The target was the cold shock-like protein CspD from Gammaproteobacteria.

Target sequence: MHSGSVKWFNNAKGYGFIVCEEFNEDLFIHYSAIKVEGYKTLKAGQAVTFQVEPGKRGLHAIDITPVTTSQSDSPQQEEKGEVAQQKQTA

Starting nanobody, numbered sequentially along the chain: QVQLVESGGGLVQPGGSLRLSCAASRSLSSFVLMGWYRQAPGKERESVASHFTFIGSFYADSVKGRFTISRDNAKNTVYLQMNSLKPEDTAVYYCTTDLWGTEDTSWGQGTQVTVSS

Co-folded model of the target and the binder:
Amino acid sequence: MHSGSVKWFNNAKGYGFIVCEEFNEDLFIHYSAIKVEGYKTLKAGQAVTFQVEPGKRGLHAIDITPVTTSQSDSPQQEEKGEVAQQKQTA
Amino acid sequence: QVQLVESGGGLVQPGGSLRLSCAASRSLSSFVLMGWYRQAPGKERESVASHFTFIGSFYADSVKGRFTISRDNAKNTVYLQMNSLKPEDTAVYYCTTDLWGTEDTSWGQGTQVTVSS
């Protein structure tokens, strides 16, 4: 599991690149690798977690999960910030 | 710097076929995305077909099943096979590539495809 941020993402083409300090090069991301259903775009600067696909040309990020709320480093804090609540209701 | 040269456009009757070629000045392995766009008079430029080397190919709904993007790595050439052509496919077709790691897109000069009886 790795953490990084979106360097840029082109919404119309559905791809972009992630920067991560563990790697010497940017990592490719395609919207089909975003793990949250319904998410097809990302914003520059968006924090994400991801796995790296081995054996491909360059590095590919897969199983990408946007990090929408900064977690404190303490597990006892609940999330705070904007939504707390995901209210996507139906 | 990437140079792209398209060829293969022309005039064809409805129902006909054309194959567009795009010769690239660099190895196709340098690109994360290769694609074809088109622009008809009075319309915005639109994506027609795209190919991500390690993901697959994607097509506009209006051409799905009729157009196929392919490549020949030994010739550094990308192709667009266009079958069952319709008058609404009339446009200038542009080959495009994105180098790995950049957002900037390289464009060819375009080749005219005209579908008319």

Every structure and effect described here came from computational prediction of the interface, not from measurement.

The first candidate was F54S, in the binder's CDR2, where the phenylalanine lay against target K56, R57 and H60. The swap was predicted to strengthen binding and became the baseline. The serine hydrogen-bonded to the backbone of target K56, and binder T53 settled against that lysine. A small polar residue probably fitted this target loop better than a ring.

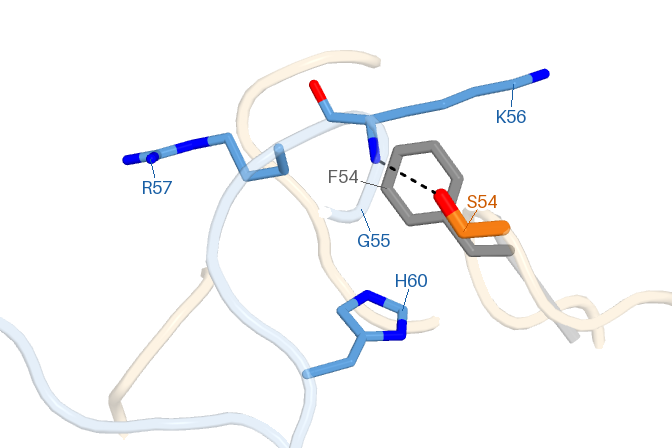
F54S beside target G55, K56, R57 and H60, with the old side chain gray, the new one orange and the target's residues blue. Only one of the repeated predictions is pictured each time, with dashes for its possible hydrogen bonds; the discussion ignores those that don't recur across predictions.

E103L replaced a CDR3 glutamate that rested on target W8. It gave a poorer predicted binder and was dropped. The leucine reached target W8 and F17, and binder F58 met target S32, but the new S54 hydrogen bond disappeared and binder W100 left target G58. Those losses may have outweighed the added hydrophobic contact.

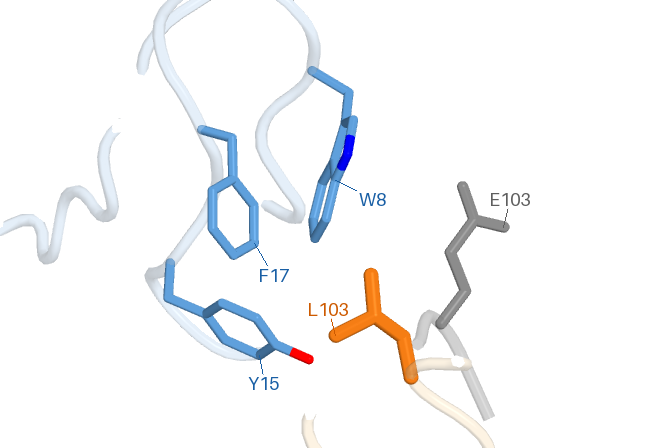
E103L with target W8, Y15 and F17, the old binder laid onto the new pose.

L33F+S54T enlarged both the CDR1 leucine lying on target K13 and Y15 and the serine bonded to target K56. Predicted binding weakened, so the baseline stood. The phenylalanine found no new partners, while the threonine touched target K56 and H60 and hydrogen-bonded to H60 instead of the backbone. Binder W100 again lost target G58. Either swap could have been responsible.

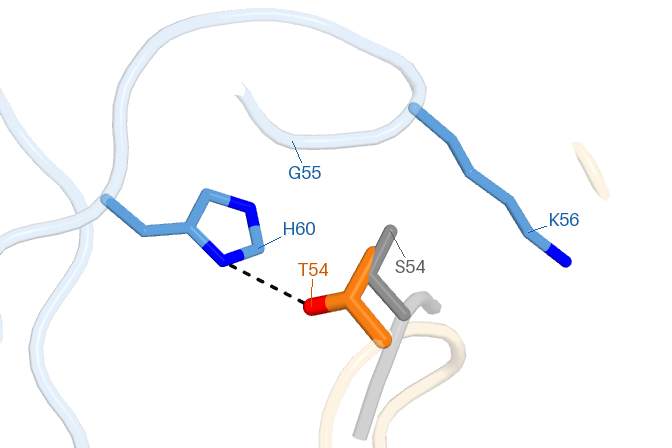
S54T with target G55, K56 and H60.

I55F put a ring in place of the CDR2 isoleucine touching target F28. This candidate was a poorer predicted binder and was set aside. The ring lay on target H30 instead, and binder T53 lost target K56, suggesting that the extra bulk fitted awkwardly.

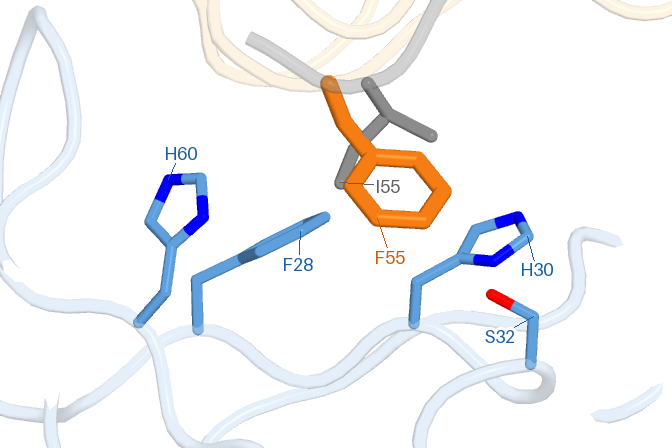
I55F with target F28, H30, S32 and H60.

S54Y+D98N+T105D altered the serine bonded to target K56 and two CDR3 residues. Binder D98 had formed a salt bridge with target K13 and both touched and hydrogen-bonded to target Y15, while binder T105 hydrogen-bonded to the same lysine. The combination was predicted to weaken binding greatly and was discarded. No reliable complex emerged, so the loss of the salt bridge was only one possible cause.

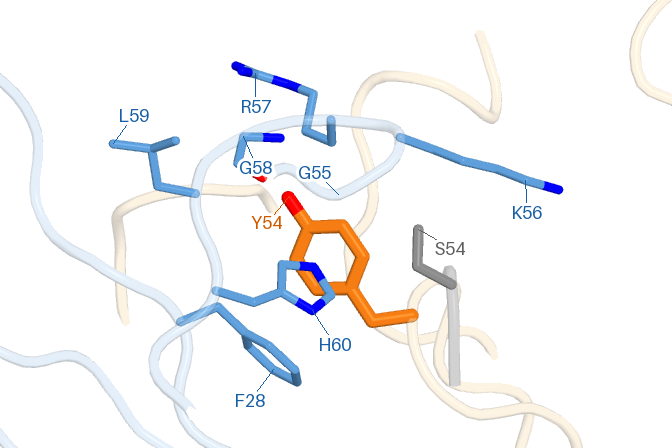
S54Y laid onto the earlier design's pose, with target F28 and G55 through H60.

W100E+G101L+E103M reworked CDR3, where the tryptophan sat among target F17, F28, R57 and G58, the glycine grazed target W8 and F17, and the glutamate leaned on W8. The result, a far poorer predicted binder, was not kept. Its placement was uncertain, but a carboxylate would plausibly be a poor substitute for an indole against two phenylalanines.

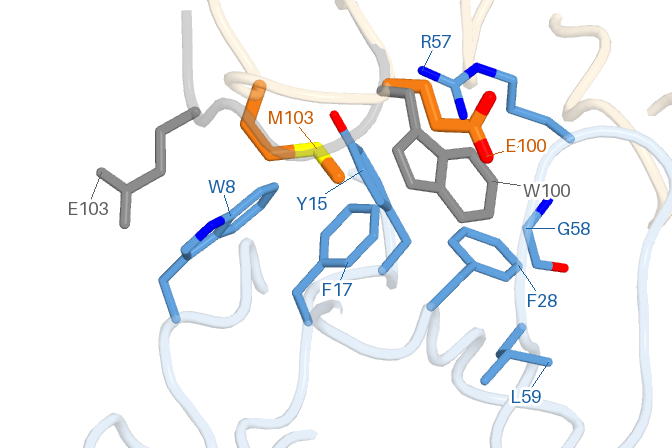
W100E and E103M laid onto the earlier design's pose, with target residues including W8, F17, F28 and R57.

In CDR1, S29N+L33G changed a serine that only brushed target R57 and the leucine covering target K13 and Y15. Predicted binding fell sharply, and neither swap was retained. The nanobody could not be positioned with confidence. Glycine may have removed useful packing and loosened the loop, although its effect was not isolated.

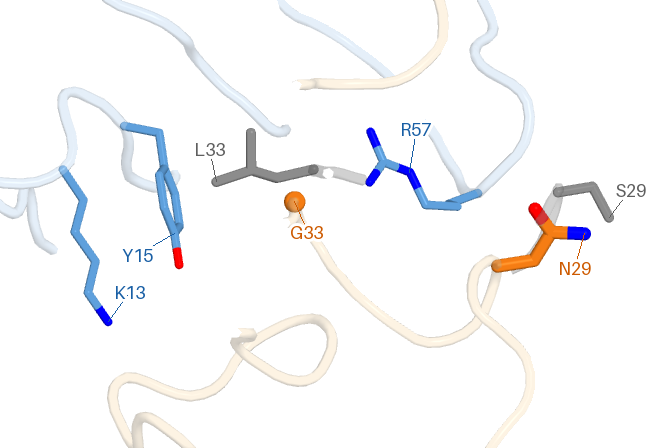
L33G and S29N with target K13, Y15 and R57.

F52W+F58V exchanged two CDR2 phenylalanines, the first contacting target Y15, F28 and H30, the second only H30. The pair was predicted to weaken binding and was dropped. The tryptophan kept the same partners, but the valine made no consistent contact and binder L33 lost target Y15. The larger ring apparently did not make up for the missing packing.

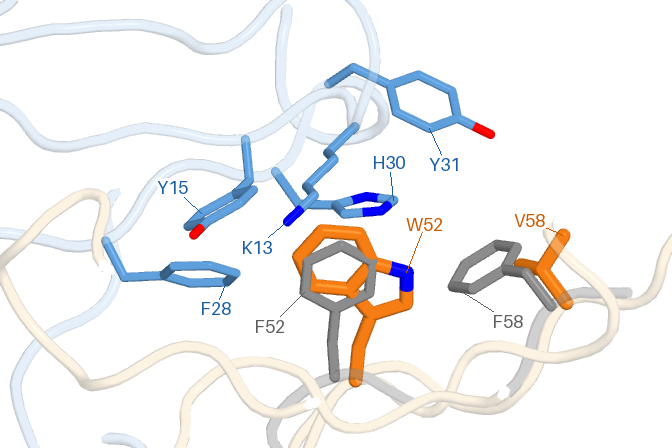
F52W and F58V with target K13, Y15, F28, H30 and Y31.

W100V changed only the tryptophan spanning target F17, F28, R57 and G58. That alone made a much poorer predicted binder, leaving the baseline in place. There was no trustworthy pose to inspect, but valine was probably too small to bridge the aromatic patch and the adjoining loop, despite being hydrophobic.

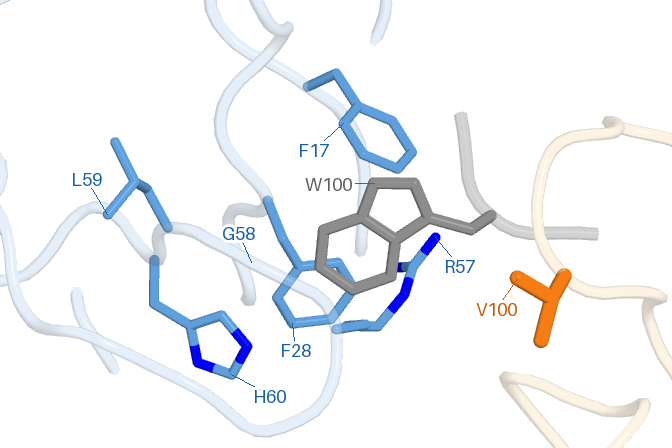
W100V with target F17, F28 and R57 through H60.

F58L+G101V replaced the ring on target H30 and the glycine skimming target W8 and F17. Binding was predicted to weaken, and both swaps were left behind. The leucine still met H30, while the valine touched F17 and hydrogen-bonded through its backbone to W8. However, binder S54 lost its bond to target K56 and binder W100 lost target G58, so the local gains may have cost fit elsewhere.

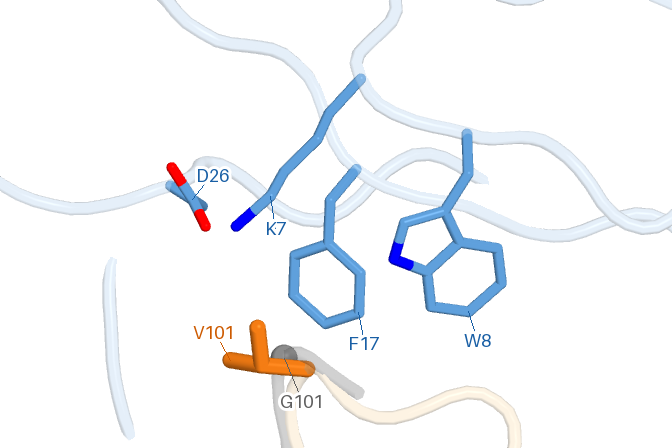
G101V with target K7, W8, F17 and D26.

T53N+I55Q+E103T changed residues resting on target K56, F28 and W8, respectively. This was a poorer predicted binder and went no further. The asparagine's backbone hydrogen-bonded to K56, the glutamine touched target F28 and H30, the threonine stayed on W8, and binder F58 reached target Y31. The binder's S54 hydrogen bond was lost again, which perhaps contributed.

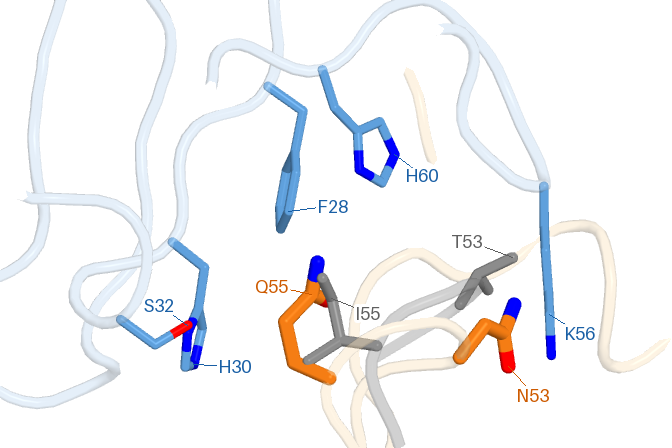
I55Q and T53N with target F28, H30, S32, K56 and H60.

T102S+E103P altered a CDR3 threonine in faint contact with target W8 and Y15, along with the glutamate on W8. Together they were predicted to strengthen binding, and they joined F54S in the baseline. Both positions kept their partners, so the contacts did not explain the gain. Proline may have stiffened the loop while offering its ring to the indole.

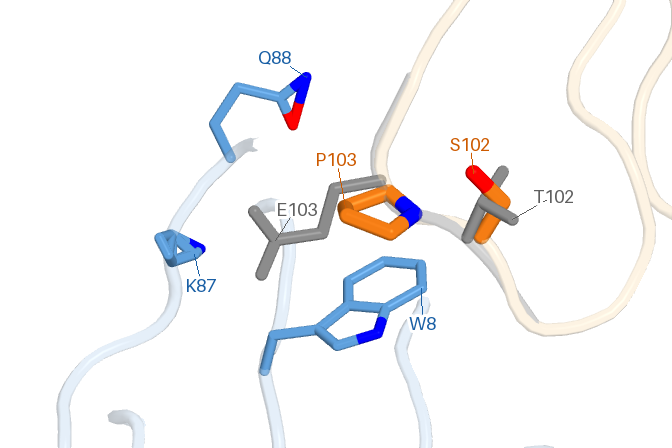
E103P and T102S with target W8, K87 and Q88.

F52L+G101S+T105S involved the ring on target Y15, F28 and H30, the glycine near target W8 and F17, and the threonine bonded to target K13. The candidate was a poorer predicted binder than the new baseline, which stood. Binder L52 and S105 kept those partners, and S101 hydrogen-bonded to target K7, W8 and D26 while touching F17. Yet binder T53 lost target K56, and binder F58 lost target H30. The extra polar bonds seemingly could not offset thinner CDR2 packing.

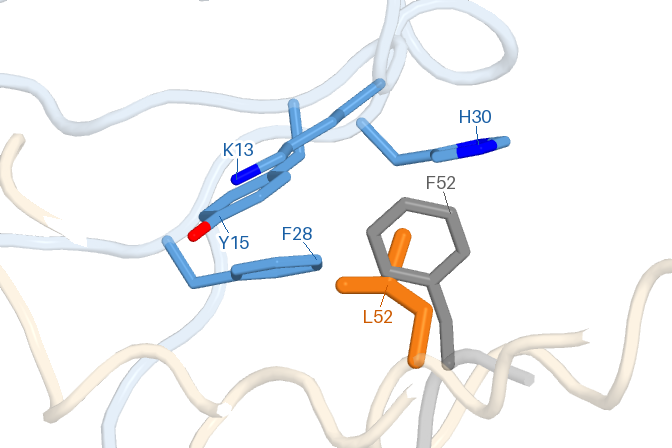
F52L with target K13, Y15, F28 and H30.

D98S removed the carboxylate that paired with target K13 and hydrogen-bonded to target Y15. Predicted binding weakened greatly, and the aspartate stayed. The modelled complex was too uncertain to read, but a short, neutral serine presumably could not serve both partners.

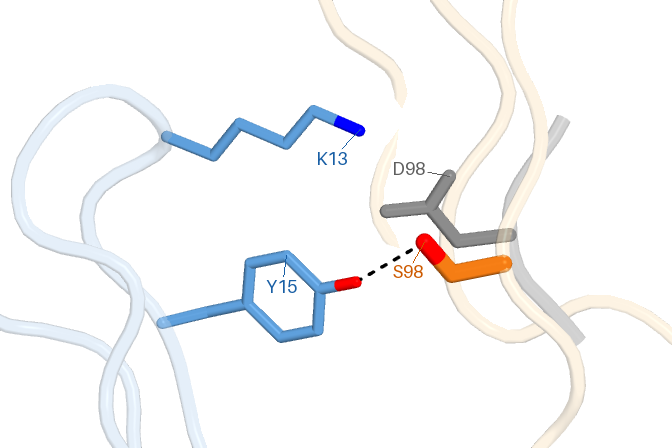
D98S with target K13 and Y15.

W100H substituted a smaller aromatic for the tryptophan on target F17, F28, R57 and G58. It produced a far poorer predicted binder and was rejected. Histidine held on to F17 and R57 but lost F28 and G58, suggesting that this site needed the full breadth of the indole.

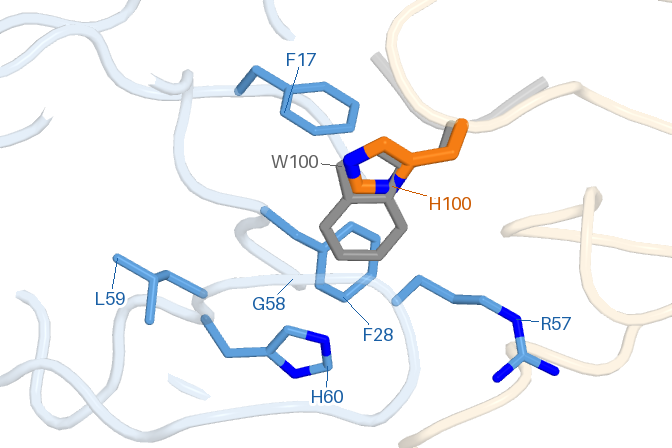
W100H with target F17, F28 and R57 through H60.

V32A+T53I changed a CDR1 valine on target Y15 and F28 and the CDR2 threonine on target K56. This candidate was a better predicted binder, and both swaps entered the baseline. The alanine kept only F28, and binder S29 lost a backbone hydrogen bond to target R57. Meanwhile, the isoleucine touched both K56 and R57, and binder I55 reached target H60. Nonpolar packing along the stems of those basic side chains may have outweighed the losses, though neither swap was tried alone.

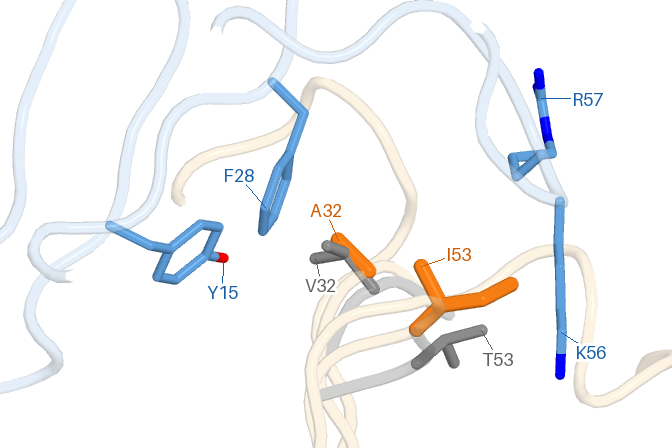
V32A and T53I with target Y15, F28, K56 and R57.

F52R+I53L+W100D put charges in place of the phenylalanine on target Y15, F28 and H30 and the tryptophan on target F17, F28, R57 and G58, and reshaped the isoleucine beside target K56 and R57. The trio was predicted to weaken binding severely and was discarded. No dependable arrangement was found, probably because charged groups suited the target's aromatic face poorly.

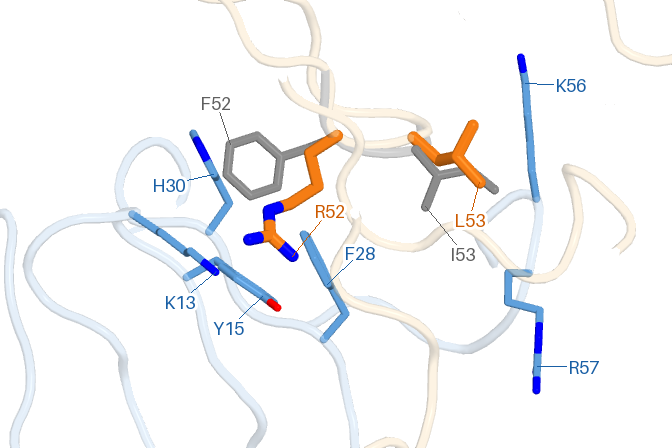
F52R and I53L laid onto the earlier design's pose, with target K13, Y15, F28, H30, K56 and R57.

S30R+M34V+I55V changed a CDR1 serine just within reach of target R57, a CDR1 methionine with no regular target contact, and the isoleucine on target F28, H30 and H60. Predicted binding strengthened, and all three were kept. Binder R30 only grazed R57, V34 stayed out of steady contact, and V55 retained F28 and H30 without H60. These contacts offered no clear explanation.

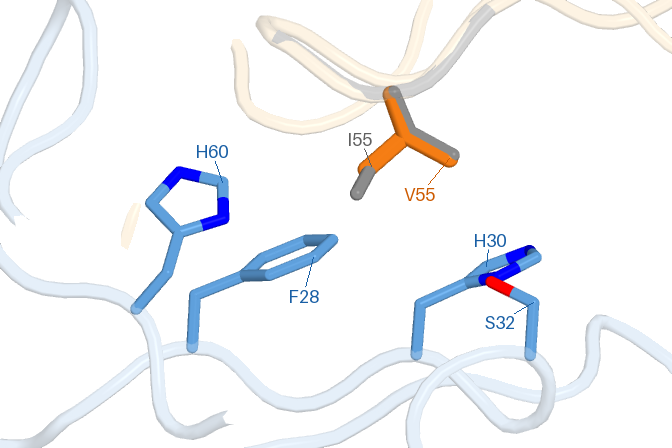
I55V with target F28, H30, S32 and H60.

That candidate was the best overall, carrying S30R+V32A+M34V+T53I+F54S+I55V+T102S+E103P. It was a far better predicted binder than the starting nanobody, with a confidently modelled interface, although binder framework residue R71 sat close to the like charge of target K56.

Final sequence: QVQLVESGGGLVQPGGSLRLSCAASRSLSRFALVGWYRQAPGKERESVASHFISVGSFYADSVKGRFTISRDNAKNTVYLQMNSLKPEDTAVYYCTTDLWGSPDTSWGQGTQVTVSS

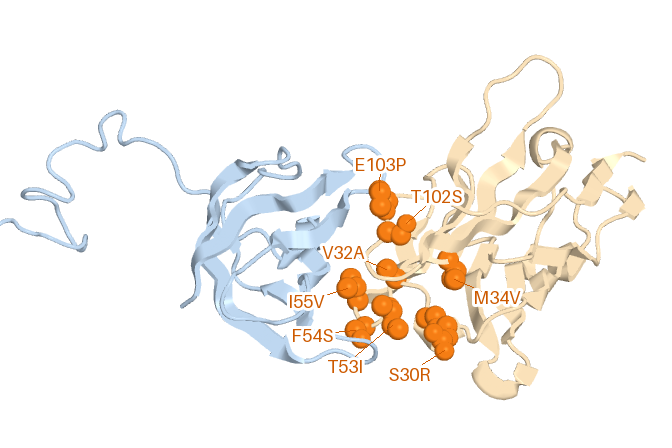
The whole final complex, with the target pale blue, the binder pale orange and the side chains that differ from the start as orange spheres.

The predictions favored a binder that covered the target's aromatic face with rings of its own: tryptophan at position 100 over target F17 and F28, supported by phenylalanines at 52 and 58 around target H30. They also favored aspartate at binder position 98 against target K13 and Y15, flanked by binder L33 and T105. Single swaps made the case strongest for W100 and D98.

Around that core, the preferred binder had a small hydrogen-bonding serine at 54 for the target K56 backbone. On the evidence of combined swaps, it also had isoleucine at 53, compact aliphatic residues at 32 and 55, and proline at 103 against target W8. The predictions argued against shrinking binder W100, neutralizing D98, putting charges on the aromatic face, placing rings at 54 or 55, or adding CDR3 contacts at the expense of those made by CDR2.